# Nanobody design against a thioredoxin family protein

The target is a thioredoxin family protein from Candidatus Bathyarchaeota archaeon.

Target sequence: MGVNSEMNVKVEVIGVSPPCQRCKTTEENAKKAAEKLAPEGINVEITKLNVAAQETISKYGVLASPAIAINGVVKIMGKVPDASVIERLIRQSITS

Starting nanobody, numbered sequentially along the chain: QVQLQESGGGLVQPGGSLRLSCAASGRTFDLVVDSWFRQAPGKEREFVAVAWWDYGATFYADSVQGRFTVSRDDAKNTVYLQMNSLKPEDTAVYYCAIIVTYDGEPAERYWGQGTQVTVSS

In silico complex, binder last:
């Protein structure tokens, strides 16, 4: 069970609380991407952040909702990305 | 491309008021978020205020809550920070930052160049 490099990716789905439909769809699409990547040995941990929370603003500054951050870097904001777009962004984060 | 110009800074006595403006020019856009940050000498840039126009929400740093108000004038593509009851600790360079959308394109963030606010007796 040896793993040479970490294939763990942290994805933060950032939106309003309570979530609007765009926020819910973004989370669903992130989950779909994670499910597709799991058989390939890519472990995606999804967490949710409130765009208006002080923690989020301290970490990422002010963002438009919804937003996706991958391994601490905001990749998309202000648009609901398709699951395939999120999958591609996750793959790119591993190769760099 | 969008460019931002802050104005309205200057020297003011404690207890005074200033209204900062952040005027946008260039490409036509839809304003989604506007925010204000400040940086005092020797300190890190800190959050001051935000308005999420698409949700109708605002949020202010604890240090300015009740004293500062964000507003906008859509016709002028200008956002404002009203600063009341100013204190010496409010002295800083103030930056506006906006997030805009274009038809069919992802949201983009733009920063202003900053305007100096000095609160001194």
């Amino acid at each position: 069970m040896g793993v040479n490099s970490e294939m763990n990716v942290k994805v933060e789905v950032i939106g309003v609380s309570p979530p609007c439909q765009r926020c819910k769809t973004t989370e669903e699409n992130a989950k779909k991407a994670a499910e597709k990547l799991a058989p390939e040995g890519i472990n995606v941990e999804i967490t949710k952040l409130n765009v208006a929370a002080q923690e989020t603003i301290s970490k990422y500054g002010v963002l438009a909702s919804p937003a996706i951050a991958i391994n601490g870097v905001v990749k998309i904001m202000g648009k609901v990305p398709d699951a395939s777009v999120i999958e591609r962004l996750i793959r790119q984060s591993i190769t760099s | 491309q969008v460019q931002l110009q802050e104005s309205g800074g200057g020297l003011v006595q404690p207890g005074g008021s200033l209204r900062l403006s952040c005027a946008a020019s260039g490409r036509t856009f839809d304003l989604v978020v506007d925010s204000w940050f400040r940086q005092a000498p020797g300190k890190e840039r800190e959050f001051v205020a935000v308005a999420w126009w698409d949700y109708g929400a605002t949020f202010y740093a604890d240090s300015v809550q009740g004293r500062f108000t964000v507003s906008r004038d859509d016709a002028k593509n200008t956002v404002y920070l009203q600063m009341n009851s100013l204190k010496p600790e409010d002295t800083a360079v103030y930056y506006c930052a906006i997030i805009v959308t274009y038809d069919g394109e992802p949201a983009e963030r733009y920063w202003g160049q900053g305007t100096q606010v000095t609160v001194s007796s």

All structures and binding outcomes here are computed predictions, not measurements.

## Trial 1

Q: Would Trp52Arg with Phe59Val be a step backward for the starting binder?

A: Yes, predicted binding worsens. In CDR2, Trp52 lies against target Val51 and Ala52 and hydrogen-bonds to the Leu63 backbone, while Phe59 covers target Ile57. The variant cannot be placed reliably, but trading aromatic rings for a charge and a short branch probably suits this nonpolar surface poorly. The starting design remains the template, the best design so far.

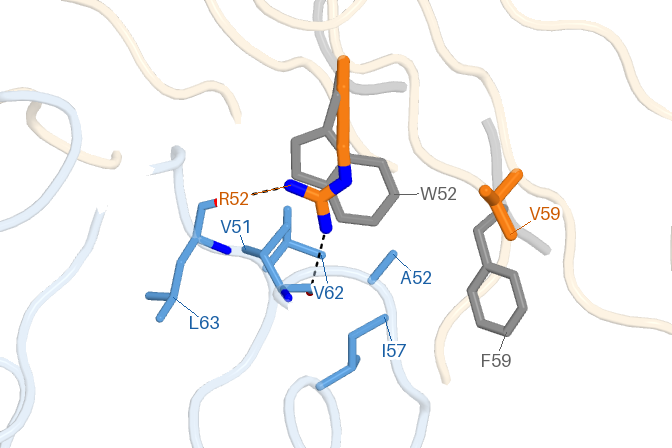
Trp52Arg and Phe59Val near target Val51, Ala52, Ile57 and Leu63, with old side chains gray, new ones orange and target residues blue. Only one of the repeated predictions is pictured each time, with dashes for its possible hydrogen bonds; the text counts only contacts that most of the models share.

## Trial 2

Q: What happens to binding in the Val50Leu variant?

A: It likely goes down. Val50 of CDR2 rests on target Val62, as do binder Ser35, Phe37 and Phe47. With leucine, the model finds no trustworthy pose, perhaps because this crowded spot cannot take a longer side chain. Val50 stays.

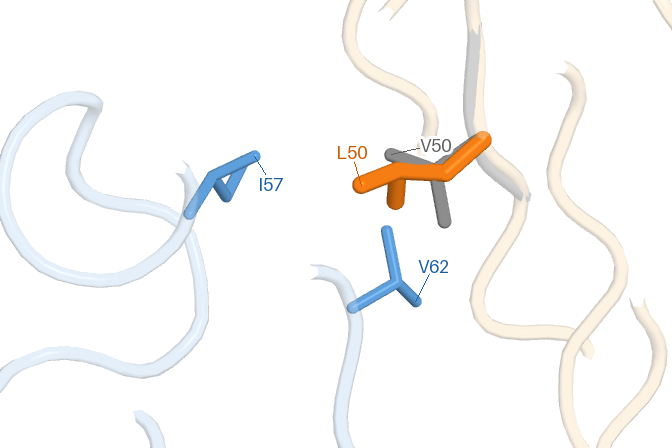
Val50Leu laid onto the template's pose, near target Ile57 and Val62.

## Trial 3

Q: True or false: Val32Thr makes the nanobody a weaker binder of the target.

A: False; its predicted binding barely shifts. Valine and the similarly shaped threonine both just graze target Ala64, so a hydroxyl at this CDR1 position seems to have little to gain or disturb. The template is unchanged.

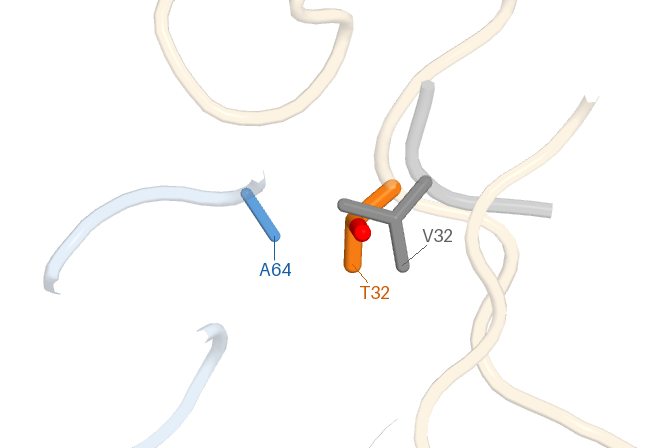
Val32Thr beside target Ala64.

## Trial 4

Q: Does Val32Leu with Glu105Gly make this a weaker binder?

A: No, a stronger one is predicted. The longer Leu32 brushes target Gly78 as well as Ala64. Position 105, in CDR3, has no lasting contact as either residue, though glycine removes a charge and may free the loop. Either replacement could be responsible, and both enter the template.

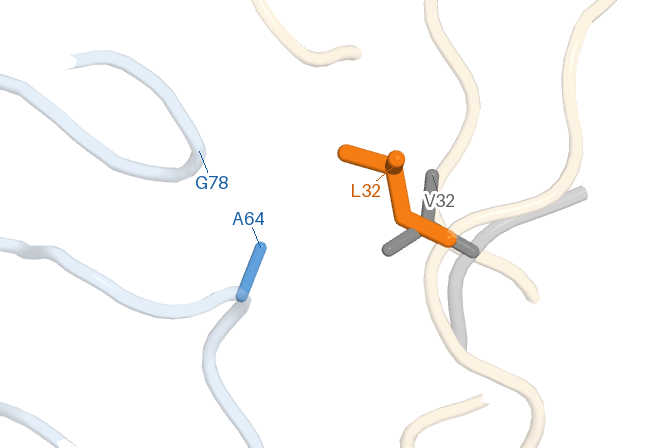
Val32Leu near target Ala64 and Gly78.

## Trial 5

Q: Would Val33Thr be a step backward?

A: Yes, modelled binding worsens. Both residues sit against target Ala64 from CDR1, so the contacts offer no clear explanation. A hydroxyl may suit that nonpolar spot less well than a methyl in this template, which keeps Val33.

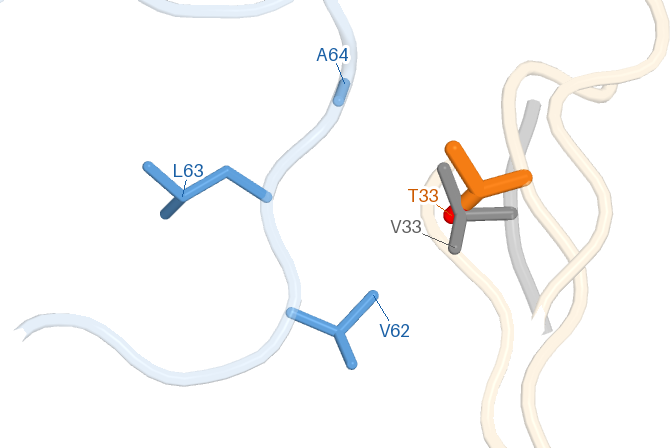
Val33Thr near target Val62, Leu63 and Ala64.

## Trial 6

Q: What happens to binding with Ala107Pro and Arg109Asn?

A: It is expected to fall. In CDR3, proline preserves alanine's contact with target Met77. The shorter Asn109, however, only skims Met77 and lacks arginine's hydrogen bond to the target Val62 backbone. That loss may be the cost, though proline could also constrain the loop. Neither is kept.

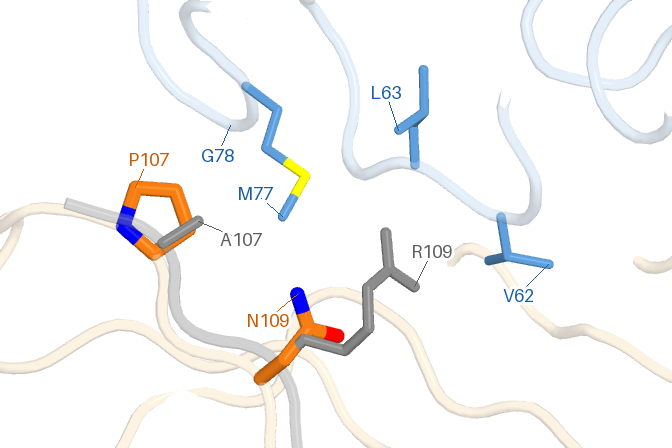
Ala107Pro and Arg109Asn near target Val62, Leu63, Met77 and Gly78.

## Trial 7

Q: True or false: Tyr55Phe with Ile99Val weakens the binder.

A: True, it is predicted to become weaker. Without its hydroxyl, the CDR2 ring at 55 keeps target Val16 but loses Ser65. The smaller Val99 in CDR3 retains target Ala64 and Met77 but loses Leu63. Binder Phe59 also leaves target Ile57, and a new hydrogen bond from Arg109 to the target Tyr60 backbone apparently fails to compensate. The template stands.

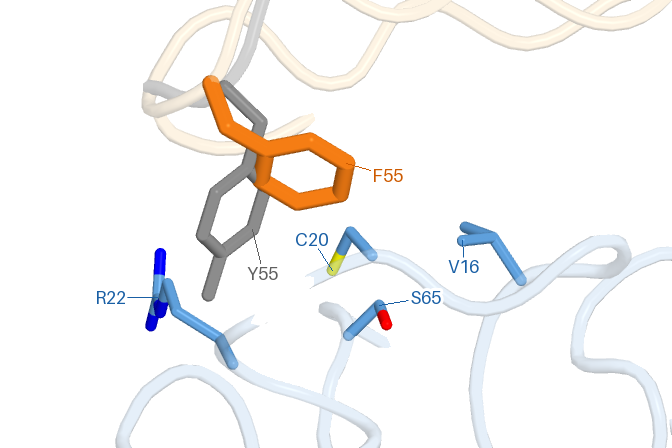
Tyr55Phe near target Val16, Cys20, Arg22 and Ser65, with the old binder laid onto the new pose.

## Trial 8

Q: Do Val33Thr, Tyr102Phe and Ala107Gly together make this a weaker binder?

A: No, the model favors a stronger one. Gly107 trades alanine's packing on target Met77 for a backbone-to-backbone hydrogen bond with it. Binder Pro106 now meets target Ile76, and Arg109 leans on Met77. Thr33 stays on target Ala64, while position 102 in CDR3 has no persistent contact before or after.

Since Val33Thr alone was unfavorable, a closer fit of CDR3 along the target strand is a plausible explanation, though glycine's part is not isolated. All three carry forward.

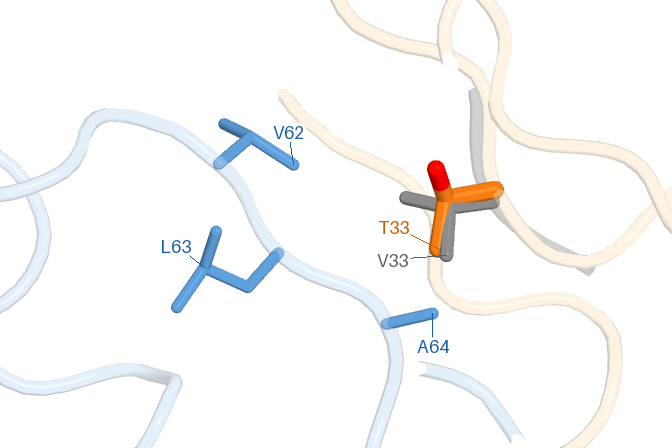
Val33Thr beside target Val62, Leu63 and Ala64.

## Trial 9

Q: Would Ala57Leu be a step backward?

A: No, it is a predicted step forward. Alanine at this CDR2 position has no stable contact, whereas leucine reaches target Val16. The pose shifts: binder Tyr55 gains packing on target Cys20 and hydrogen bonds to Arg22 and the Ser65 backbone, while Leu32 and Thr33 ease off target Ala64 and Pro106 leaves Ile76. The added nonpolar reach seems to seat CDR2 better, and Leu57 joins the template.

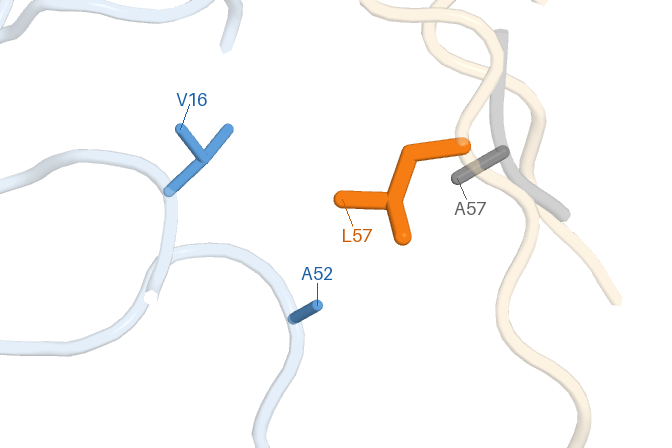
Ala57Leu near target Val16 and Ala52.

## Trial 10

Q: What happens to binding with Tyr55Phe and Leu57Trp?

A: It likely drops sharply. Phe55 still touches target Val16 and Ser65, but loses Cys20 and cannot form the hydroxyl's bonds to Arg22 and the Ser65 backbone. Trp57 adds target Ala52 to its Val16 contact, while binder Phe59 loses target Ala52, Ala53 and Gln54. Lost hydrogen bonds and crowding by tryptophan may both contribute, despite gains at binder Leu32 and Pro106. Both replacements are dropped.

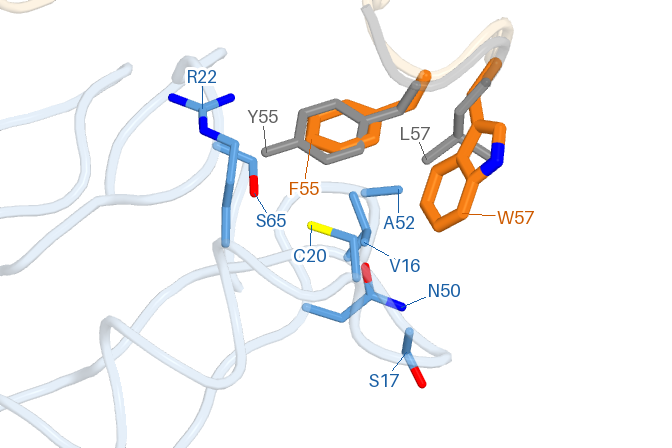
Tyr55Phe and Leu57Trp near target Val16, Cys20, Arg22, Ala52 and Ser65.

## Trial 11

Q: True or false: Ser35Thr with Val50Ile weakens the binder.

A: True, it becomes far weaker in the prediction. Each replacement adds a methyl group, and both positions still contact target Val62. Yet framework Phe37 loses Val62, and framework Phe47 loses target Ile57. As with Val50Leu, extra bulk here appears unwelcome, perhaps propping the surfaces apart. The template keeps Ser35 and Val50.

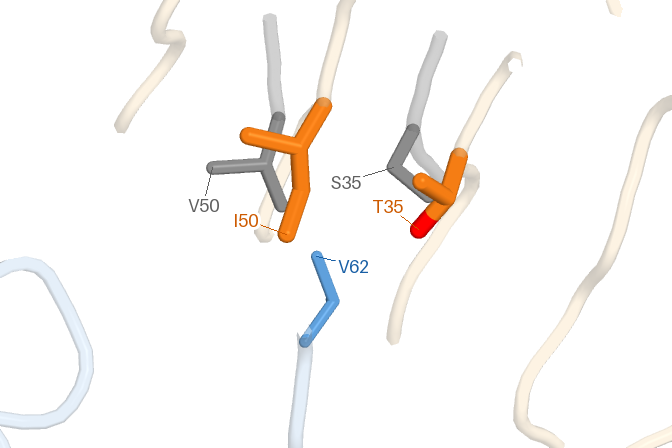
Ser35Thr and Val50Ile around target Val62.

## Trial 12

Q: Does Thr33Gly with Gly105Pro make this a weaker binder?

A: Yes, much weaker by the model's estimate, and its pose is uncertain. In the template, Thr33 lightly touches target Val62, Leu63 and Ala64, and Gly105 shares a backbone hydrogen bond with target Met77. Glycine at 33 removes the side chain, while proline stiffens CDR3 and has no backbone NH to donate. Either could unsettle the fit, and neither is adopted.

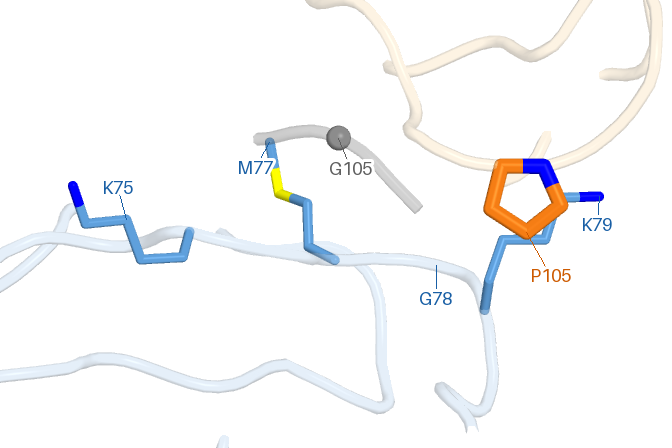
Gly105Pro laid onto the template's pose, near target Lys75, Met77, Gly78 and Lys79.

## Trial 13

Q: Would Thr28Ser with Asp34Ser be a step backward?

A: No, computed binding improves. Neither CDR1 position holds a steady contact before or after, so any effect is presumably indirect. Binder Leu32 settles on target Ala64 and Gly78, and Thr33 returns to Ala64. Meanwhile, binder Phe59 loses target Ala52 and Ala53, and Thr101 loses Met77. Smaller side chains or the removed charge may let CDR1 lie differently. Both serines enter the template.

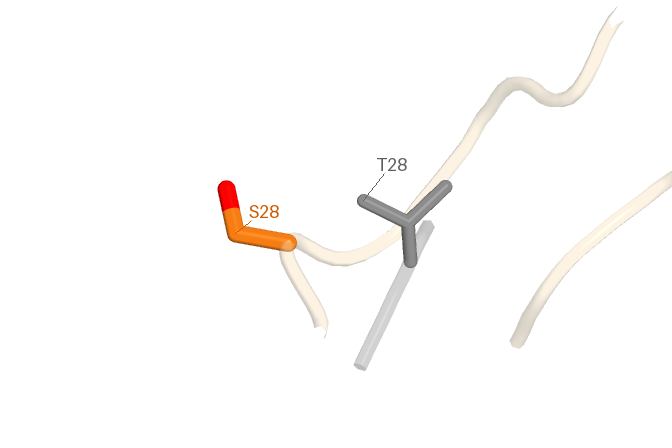
Thr28Ser, with no target residue close enough to be drawn.

## Trial 14

Q: What happens to binding in the Arg109Tyr variant?

A: It likely stays put. Tyrosine preserves both the hydrogen bond to the target Val62 backbone and the contact with Met77. It adds packing on Val62, while binder Thr33 loses target Ala64 and Phe59 loses Gln54. Reach and a hydrogen-bond donor seem to matter more here than charge. The template retains Arg109.

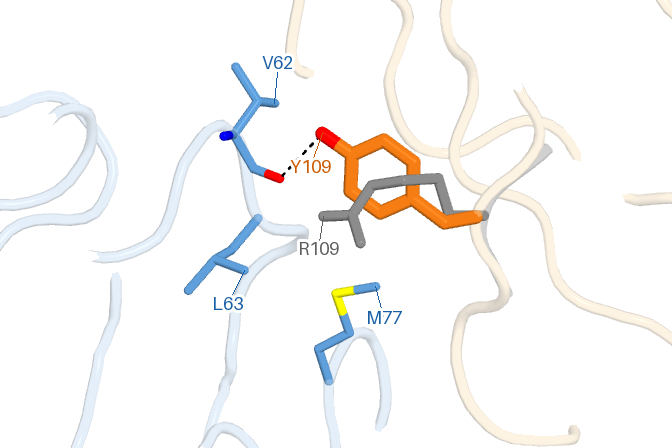
Arg109Tyr near target Val62, Leu63 and Met77.

## Trial 15

Q: True or false: Leu32Lys with Gly107Leu weakens the binder.

A: True, predicted binding is much weaker. The charged Lys32 gives up leucine's hold on target Ala64 and Gly78. Leu107 presses against target Met77 and Gly78 but forfeits the backbone bond to Met77, suggesting that a side chain holds the loop away from the strand. Binder Pro106 also loses target Ile76, Ile99 loses Val62, and Tyr55 loses a hydrogen bond to Ser65. Neither replacement is kept.

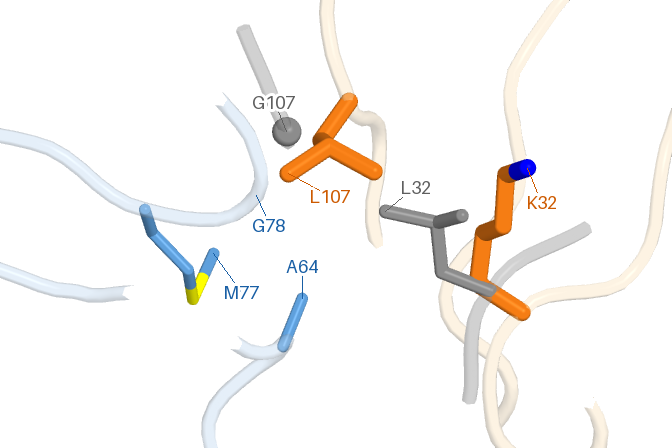
Gly107Leu and Leu32Lys near target Ala64, Met77 and Gly78.

## Trial 16

Q: Do Gly105Asp, Pro106Arg and Gly107Tyr together make this a weaker binder?

A: Yes, a far weaker one is expected. Gly105 grazes target Gly78 and Lys79, whereas Asp105 only brushes Lys79, with no salt bridge evident. Arg106 loses proline's packing on target Ile76 and Lys79. Tyr107 contacts target Met77 and Gly78 and hydrogen-bonds to the Gly78 backbone, but the Met77 backbone bond disappears. This stretch of CDR3 probably fits best when compact. The template is unchanged.

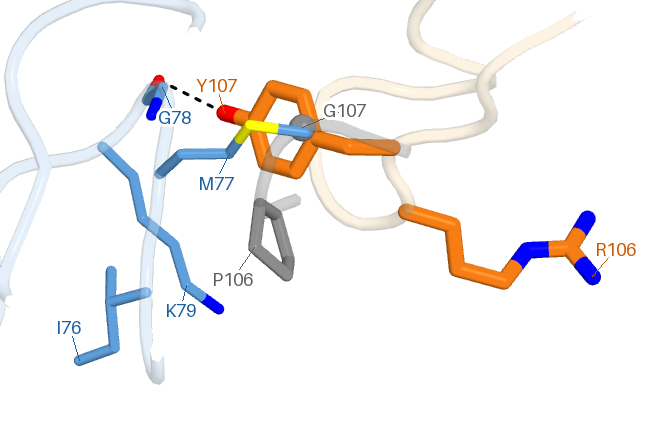
Gly107Tyr and Pro106Arg near target Ile76, Met77, Gly78 and Lys79.

## Trial 17

Q: Would Tyr55Arg with Ile99Leu be a step backward?

A: Yes, a large one in the prediction, with no dependable pose. Tyr55 lies against target Val16, Cys20 and Ser65 and hydrogen-bonds to Ser65, while Ile99 spans target Val62, Leu63, Ala64 and Met77. Arginine would bring a positive charge near target Arg22, and leucine branches differently from isoleucine. Either might spoil the fit, and both are discarded.

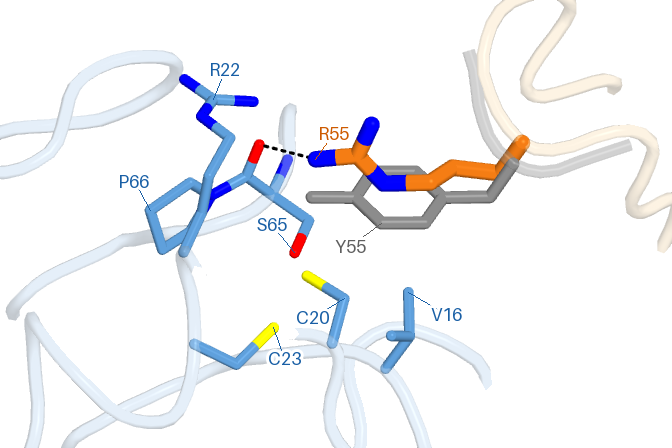
Tyr55Arg near target Val16, Cys20, Arg22, Cys23, Ser65 and Pro66.

## Trial 18

Q: What happens to binding with Thr33Gly, Ser35Glu and Tyr55Phe?

A: It likely falls steeply. Gly33 loses target Ala64, and Phe55 keeps only its packing on target Ser65, without the hydrogen bonds. Glu35 reaches target Gly61 and bonds to the Val62 backbone, but framework Phe37 and Phe47 both lose Val62. A large, charged residue probably disrupts that cluster, although the blame cannot be divided among the three. The template stands.

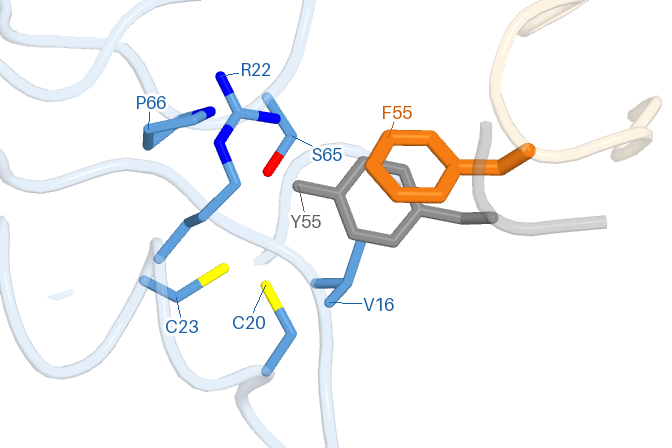
Tyr55Phe beside target Val16, Cys20, Arg22, Cys23, Ser65 and Pro66.

## The best design

The template from trial 13 is the best overall, with a confidently modelled interface and far better predicted binding than the start. It carries Thr28Ser, Val32Leu, Val33Thr, Asp34Ser, Ala57Leu, Tyr102Phe, Glu105Gly and Ala107Gly.

Final sequence: QVQLQESGGGLVQPGGSLRLSCAASGRSFDLLTSSWFRQAPGKEREFVAVAWWDYGLTFYADSVQGRFTVSRDDAKNTVYLQMNSLKPEDTAVYYCAIIVTFDGGPGERYWGQGTQVTVSS

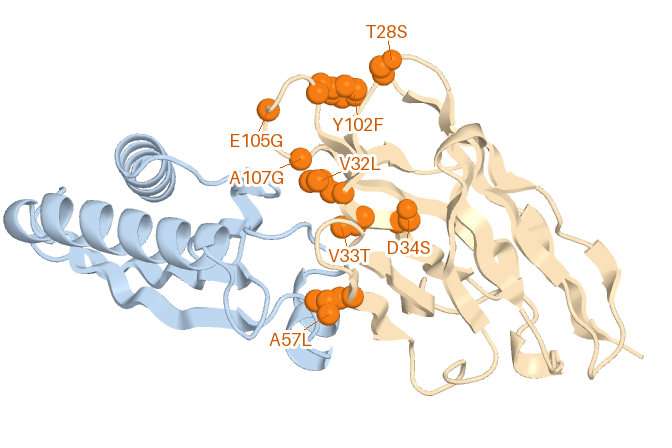
The whole final complex, with the target pale blue, the binder pale orange and side chains that differ from the start as orange spheres.

## What this target wants

The predictions favor a snug, largely nonpolar fit around target Val62 to Ala64. Small Ser35 and Val50 appear to leave room for Phe37 and Phe47 to reach Val62, while Ile99 bridges to Met77 and Leu32 and Thr33 cover Ala64.

In CDR2, they favor aromatic Trp52 against target Val51 and Ala52, Phe59 against target Gln54 and Ile57, and leucine at 57 reaching Val16. Tyr55 supplies both a ring for packing and a hydroxyl for target Ser65.

In CDR3, they favor a compact Gly105, Pro106 and Gly107 stretch along target Ile76 to Lys79, with a backbone bond to Met77. Position 109 suits a long donor, arginine or tyrosine, that reaches the Val62 backbone.

They disfavor extra bulk at 35, 50 and 107, charges in place of nonpolar contacts, glycine at 33, and the loss of Tyr55 or Ile99. Most of these warnings come from combined replacements, so the cost of each alone remains uncertain.